# Designing a minibinder against mannose-1-phosphate guanylyltransferase 1

The target was bacterial mannose-1-phosphate guanylyltransferase 1.

Target sequence: MREPVQRVAKPWGHELLIAHTESYVGKILVIEPGEALSLQLHRVKDETFHVVRGEIELVVEEEGVLVAQPLRPGESYRVPAGTRHRMIAGPEGCELFEVSTPHLEDVVRLEDRYGRS

Starting binder sequence: RLSLAEQVREMRRAIRRRVRGLGATDLTLRLDERKLTARLSFRAGGRSEPMIIRLQRDLDDRQSYRRRKLAVANAVLNVRYVAALARADAAR

Computed backbone of the complex, before any changes:
Amino acid sequence: MREPVQRVAKPWGHELLIAHTESYVGKILVIEPGEALSLQLHRVKDETFHVVRGEIELVVEEEGVLVAQPLRPGESYRVPAGTRHRMIAGPEGCELFEVSTPHLEDVVRLEDRYGRS
Amino acid sequence: RLSLAEQVREMRRAIRRRVRGLGATDLTLRLDERKLTARLSFRAGGRSEPMIIRLQRDLDDRQSYRRRKLAVANAVLNVRYVAALARADAAR
């Protein structure tokens, strides 16, 4: 079955919703150079990011402490539910693949540099 | 080429400069060469939220500079986050 791709505009770039079933969601995140996602967590959503192009600085909560680290093309990082995280794209922007449980609207923004919360 | 200690000192200065006026105090950035990390610590109101920055040894100068800028940007955002929580606490 062909699956329509939905483009969702964001202040940092855009998302392509490429798969949405009752079991999983797949997205591509296109983040413009130097832009950042909000510091956020998900109450029940469990997700994995995979870097397709560019580099990011990923902040993720590990054992209660925020840890900042780079992710490069070909690398993945799993973010379980309840885990605070944020990403900043490097100077060439980035493209990430995201796979997750099907909780599309499950976002708690803790800090938002774009004023959305 | 900057040593890890020099890189951490540069990042600490940049973070301190960019967070002035946010209500953060006692800000430190401490290198652990064995773990290849720098630990950011500070206080804002009654809150403290440390952050660990993973470092890399074998970057060329341009890569090293770019990564330090991103790490500083993330650290500044973390200080803003904790300061905002502290302001919310005070408003209750």

All structures were predicted, and every binding outcome was computed from them rather than measured.

## The binder's third strand and the loop before it

The first variant, E49->A, replaced a binder loop glutamate that formed a salt bridge with target R84. Computed binding went down sharply against the starting design, which remained the reference, meaning the best design so far. The binder could no longer be placed reliably on the target, suggesting that the charge pair helped anchor it.

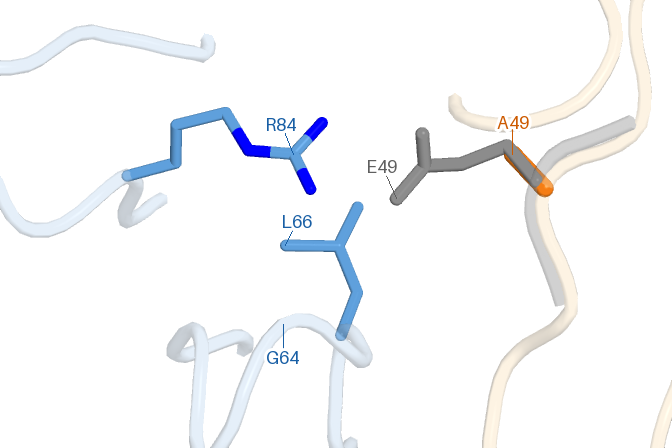
Binder E49->A is shown with target G64, L66 and R84, with the old side chain gray, the new one orange and target residues blue. Here and below, any dashes link polar atoms that lie close in one sampled model; the text goes by what most predictions agree on, which may be fewer bonds.

I52->W enlarged a strand residue that lay against target V65 and V67 and shared backbone hydrogen bonds with target L66 and A68. Predicted affinity was much lower. Tryptophan kept all these contacts, so they did not explain the loss. Isoleucine, being beta-branched, may simply have suited the paired strand better.

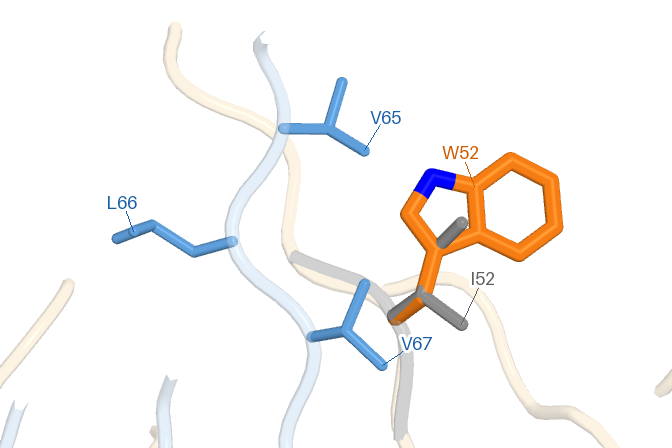
Binder I52->W is shown beside target V65, L66 and V67.

## The second helix and nearby loops

E49->Y + R66->L changed both the partner of target R84 and a helix arginine that rested on target P91. The pair was predicted to be severely damaging, and no dependable binding arrangement emerged. Removing the acid at position 49 could have been enough, as with alanine, so the effect of leucine remained unknown.

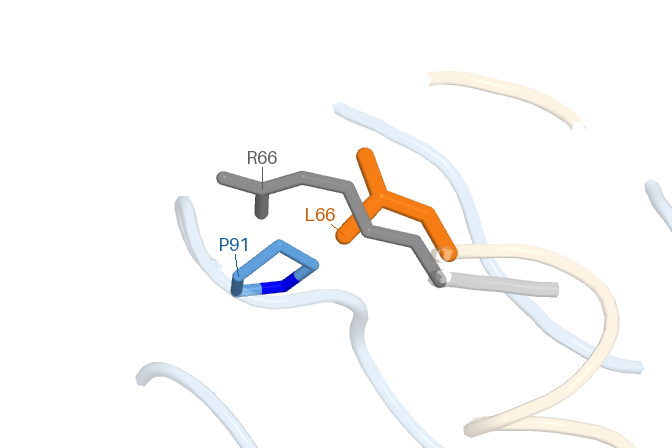
Binder R66->L is shown with target P91.

R66->Y replaced only the arginine next to target P91. Predicted affinity fell, and the starting design stayed the reference. Tyrosine still touched the proline, which suggested that arginine offered something beyond packing, perhaps its flexibility or its positive charge near an acidic part of the target.

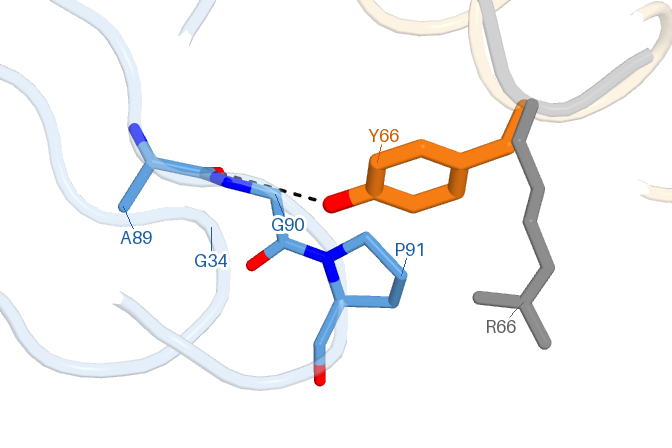
Binder R66->Y appears with target G34, A89, G90 and P91.

Q56->R altered a loop glutamine that only grazed target P70 and R72. Computed binding went up, and this variant became the reference. The arginine packed against target P70, despite lying near the like charge of target R72. Binder D58 gained a salt bridge to that R72, while binder R67 left its vicinity and exchanged a salt bridge with target E55 for a hydrogen bond to the backbone of target A68. The benefit may have come from this wider rearrangement.

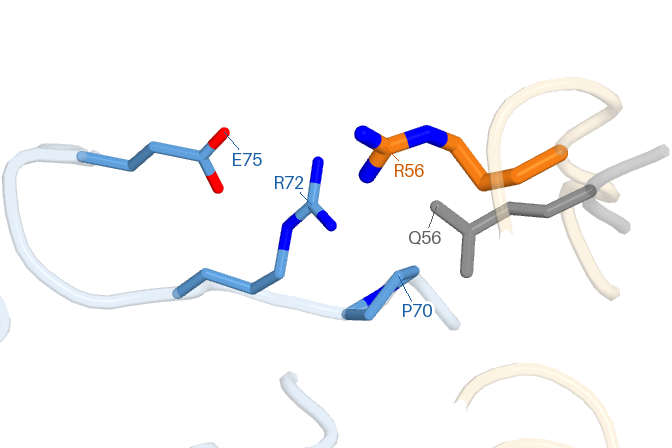
Binder Q56->R is shown among target P70, R72 and E75.

## Where helix and strand meet the target's sheet

A71->L + N74->Y changed two helix positions. Binder A71 scarcely reached target E57, whereas N74 contacted target E57, V59 and I88 and made hydrogen bonds to target R86 and the E57 backbone. Predicted affinity fell steeply. Leucine met target E57, and tyrosine met target V59, R86 and I88 without the hydrogen bonds. Binder L70, L77 and Y81 each lost a contact, so the added bulk may have displaced the helix, though neither replacement was isolated here.

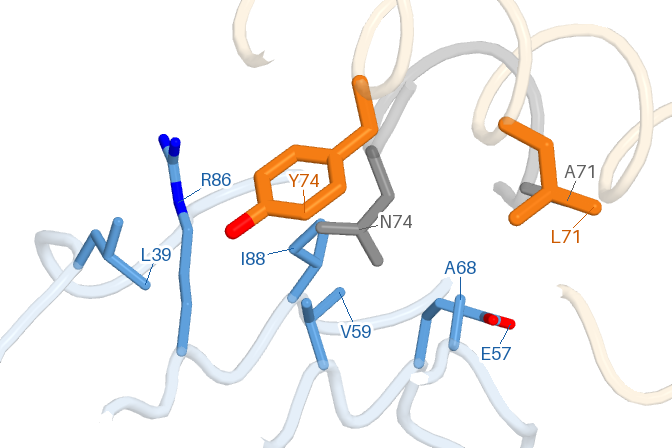
Binder A71->L + N74->Y is shown with target L39, E57, V59, A68, R86 and I88.

M51->L exchanged a strand methionine that, in the reference, leaned on target L66. Predicted affinity was higher, and the replacement was carried forward alongside R56. Leucine retained target L66 and also reached target V59. Its compact, branched side chain probably fitted this hydrophobic patch better than flexible methionine.

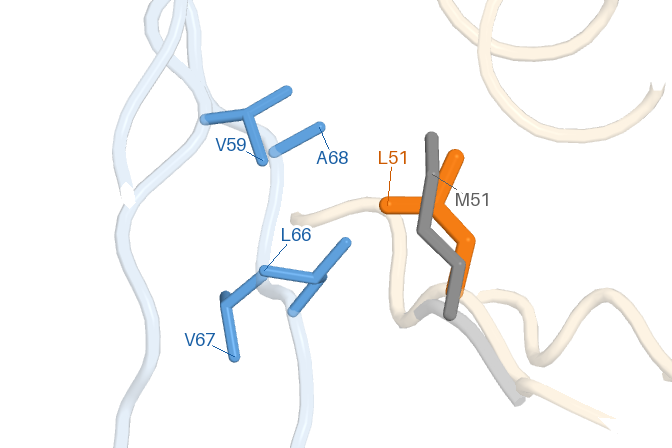
Binder M51->L appears against target V59, L66, V67 and A68.

E49->D + L51->I shortened the acid paired with target R84 and reshaped the side chain touching target V59 and L66. Computed binding went down. Aspartate preserved the salt bridge, but isoleucine lost target V59. Poorer packing was a plausible cause, although the shorter acid could also have contributed.

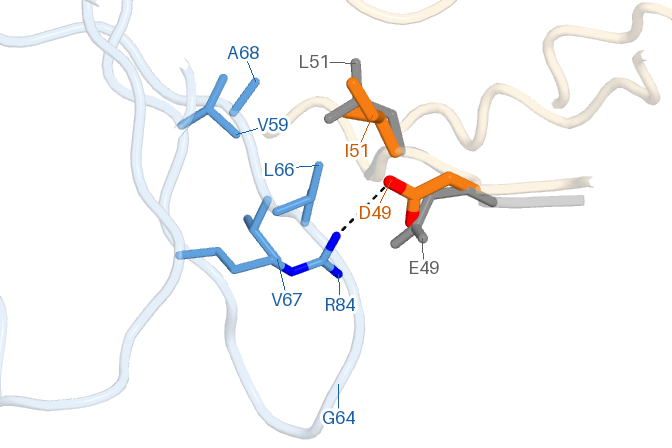
Binder E49->D + L51->I is shown with target V59, G64, L66, V67, A68 and R84.

L77->F put an aromatic ring in place of a helix leucine that sat against target R86 and I88. The replacement was predicted to be damaging. Phenylalanine kept target R86 but traded I88 for R113, suggesting that the aliphatic contact with isoleucine was worth more than a contact with another arginine.

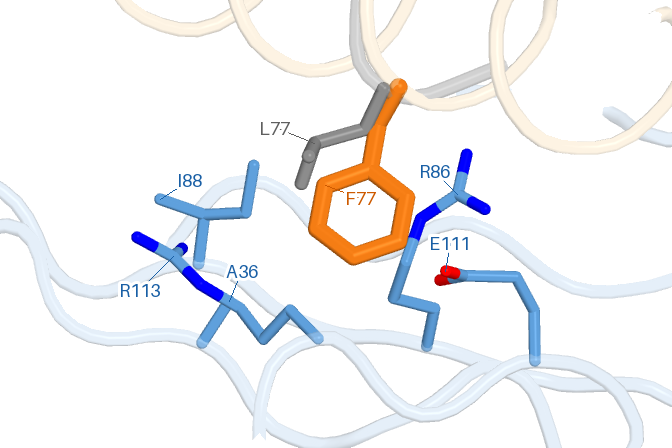
Binder L77->F is shown near target A36, R86, I88, E111 and R113.

## The start of the strand and the helix face

L51->M + R66->P replaced the leucine on target V59 and L66, together with an arginine that by then both touched target P91 and formed a salt bridge with target E92. Predicted affinity was far lower. Methionine contacted target L66 and A68, proline made no lasting contact, and binder R56 lost a salt bridge to target E75. Methionine had already proved less favorable than leucine, and proline probably added to the cost by removing a charge pair and disturbing the helix.

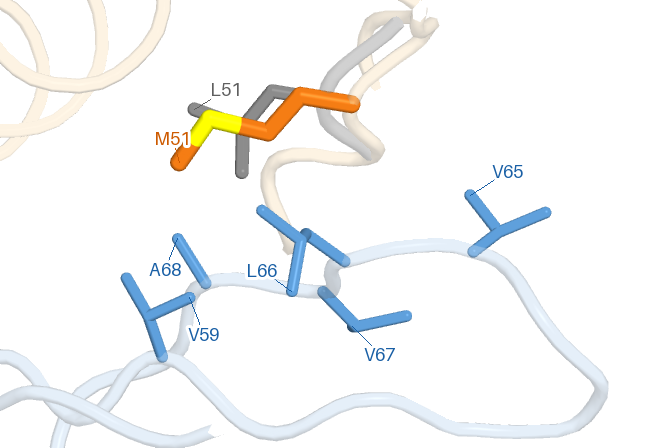
Binder L51->M is shown with target V59, V65, L66, V67 and A68.

P50->E changed a loop proline that made only glancing contact with target V65 and L66. Computed binding went down a long way. Glutamate was equally peripheral, leaving the contacts uninformative. Because proline restricts the backbone, it may have held the loop in a shape that positioned binder E49 and the strand.

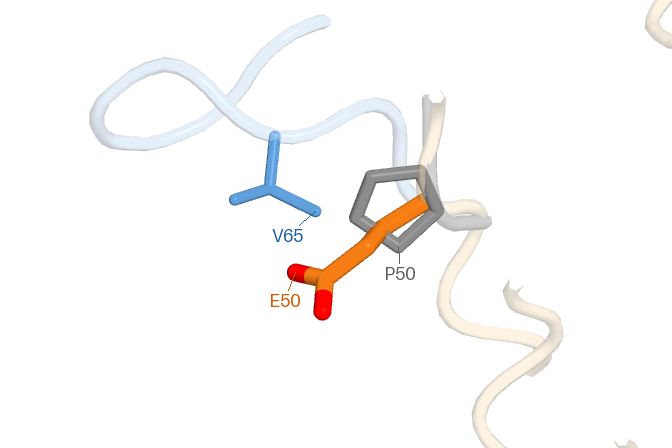
Binder P50->E appears beside target V65.

E49->F + R66->P replaced the binder's partner for target R84 and its partner for target P91 and E92. Predicted affinity fell heavily, and the complex had no trustworthy arrangement. An earlier variant containing P66 had still docked, whereas every variant without an acid at position 49 had not, pointing to that acid as an anchor.

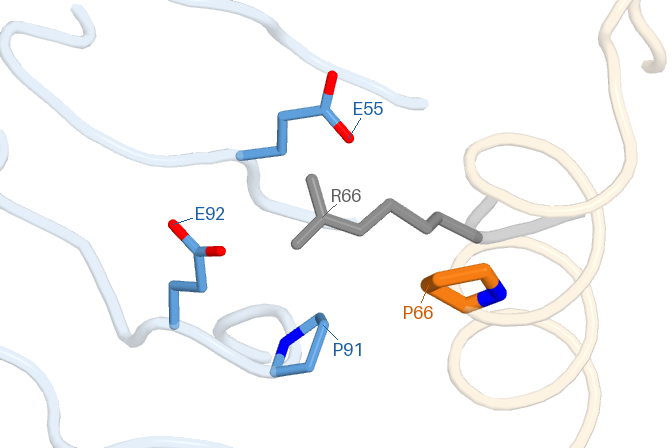
Binder R66->P is shown with target E55, P91 and E92.

N74->Y, now made alone, replaced an asparagine that touched target E57 and I88 and hydrogen bonded to target R86. It was predicted to be strongly damaging, leaving the design with L51 and R56 as the reference. Tyrosine lay against target V59, R86 and I88, but binder L77 lost both R86 and I88. Binder Y81 lost target L39 while gaining a hydrogen bond to the backbone of target L110. The large ring apparently made its contacts at the expense of its helix neighbors.

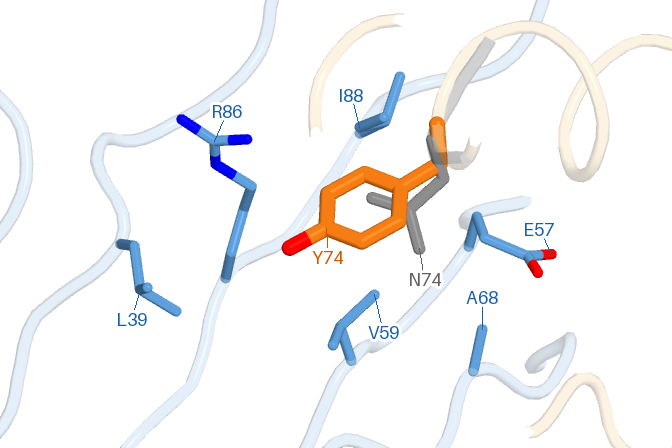
Binder N74->Y is shown among target L39, E57, V59, A68, R86 and I88.

A73->E + N74->A changed an alanine that just brushed target I88 and the same asparagine that engaged target E57, I88 and R86. Predicted affinity rose, and both replacements entered the reference. Glutamate packed against target I88, A74 made only faint contacts, and binder L51 gained target A68. The asparagine's hydrogen bond was therefore dispensable in this setting. A small residue at 74 may have let the helix settle while E73 took over the packing, but neither replacement could be credited alone.

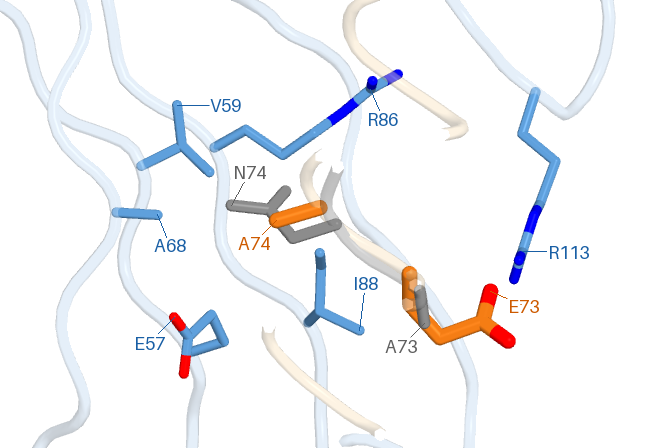
Binder A73->E + N74->A is shown with target E57, V59, A68, R86, I88 and R113.

## The charged rim around target E55, E57 and R72

A71->S added a hydroxyl to a helix residue that hardly met target E57. The replacement was predicted to be tolerated, with no clear gain, and was not kept. Serine stayed just as marginal. Binder R67 regained its salt bridge with target E55, but approached target R72 and lost its hydrogen bond to target A68, changes that may have offset each other.

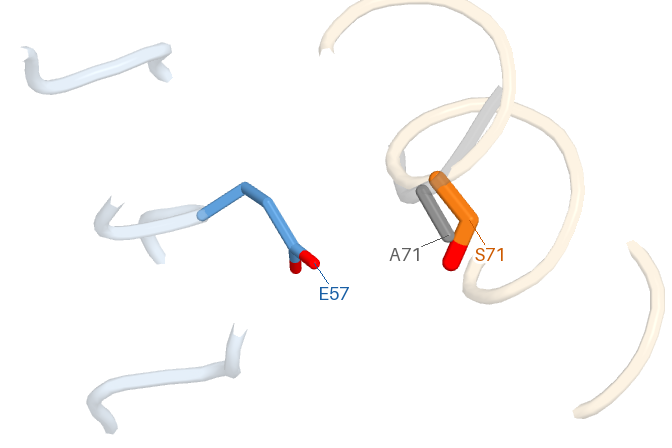
Binder A71->S appears next to target E57.

R56->Q restored the original glutamine where arginine had been resting on target P70. Computed binding was essentially unchanged, so the reference retained R56. Glutamine hydrogen bonded to target R72, and binder E49 and L70 picked up target L66 and E55, respectively, while binder R67 lost its bond to target A68. The earlier advantage of arginine seemed to depend on the surrounding sequence.

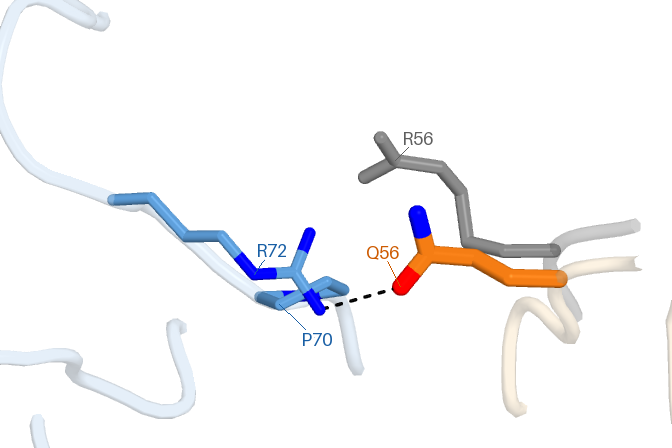
Binder R56->Q is shown with target P70 and R72.

Q63->E placed a negative charge on a helix position that barely reached target R72. Predicted affinity held about level, and the reference stood. Glutamate formed a salt bridge with target R72 but also lay close to target E55, so repulsion probably cancelled the attraction.

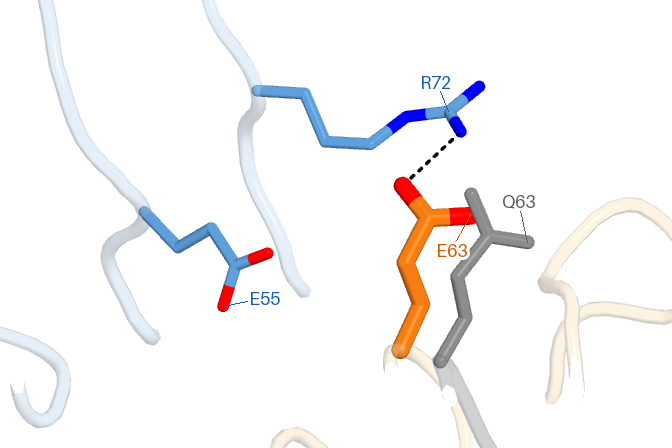
Binder Q63->E is shown with target E55 and R72.

## The interface as a whole

The best design carried M51->L + Q56->R + A73->E + N74->A. Its predicted affinity was far higher than that of the starting design, and its interface was modelled with confidence.

Final binder sequence: RLSLAEQVREMRRAIRRRVRGLGATDLTLRLDERKLTARLSFRAGGRSEPLIIRLRRDLDDRQSYRRRKLAVEAAVLNVRYVAALARADAAR

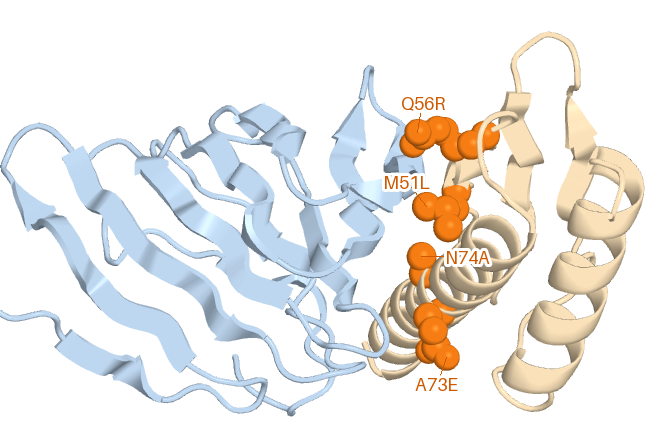
The whole final complex is shown with the target pale blue, the binder pale orange and the side chains that differ from the start as orange spheres.

The predictions favored a binder strand paired with the target's backbone at L66 and A68, through binder I52 and R54. Leucine was preferred at binder position 51 and isoleucine over tryptophan at 52, while the unvaried R54 formed a salt bridge with target E62. Just before the strand, they favored an acid at 49 facing target R84, followed by proline at 50.

On the binder helix, the predictions favored arginine at 66 near target P91 and E92, leucine at 77 against target R86 and I88, and glutamate at 73 combined with a small residue at 74. Binder R67, L70 and Y81 also carried contacts, although no alternatives were tested. Positions 56, 63 and 71 accepted the modest polar changes tried on the best design.

The predictions argued against removing the acid at 49 or the proline at 50, putting proline at helix position 66, and introducing aromatic side chains at 52, 66, 74 or 77. Against this target's sheet, they favored compact side chains that left neighboring contacts intact.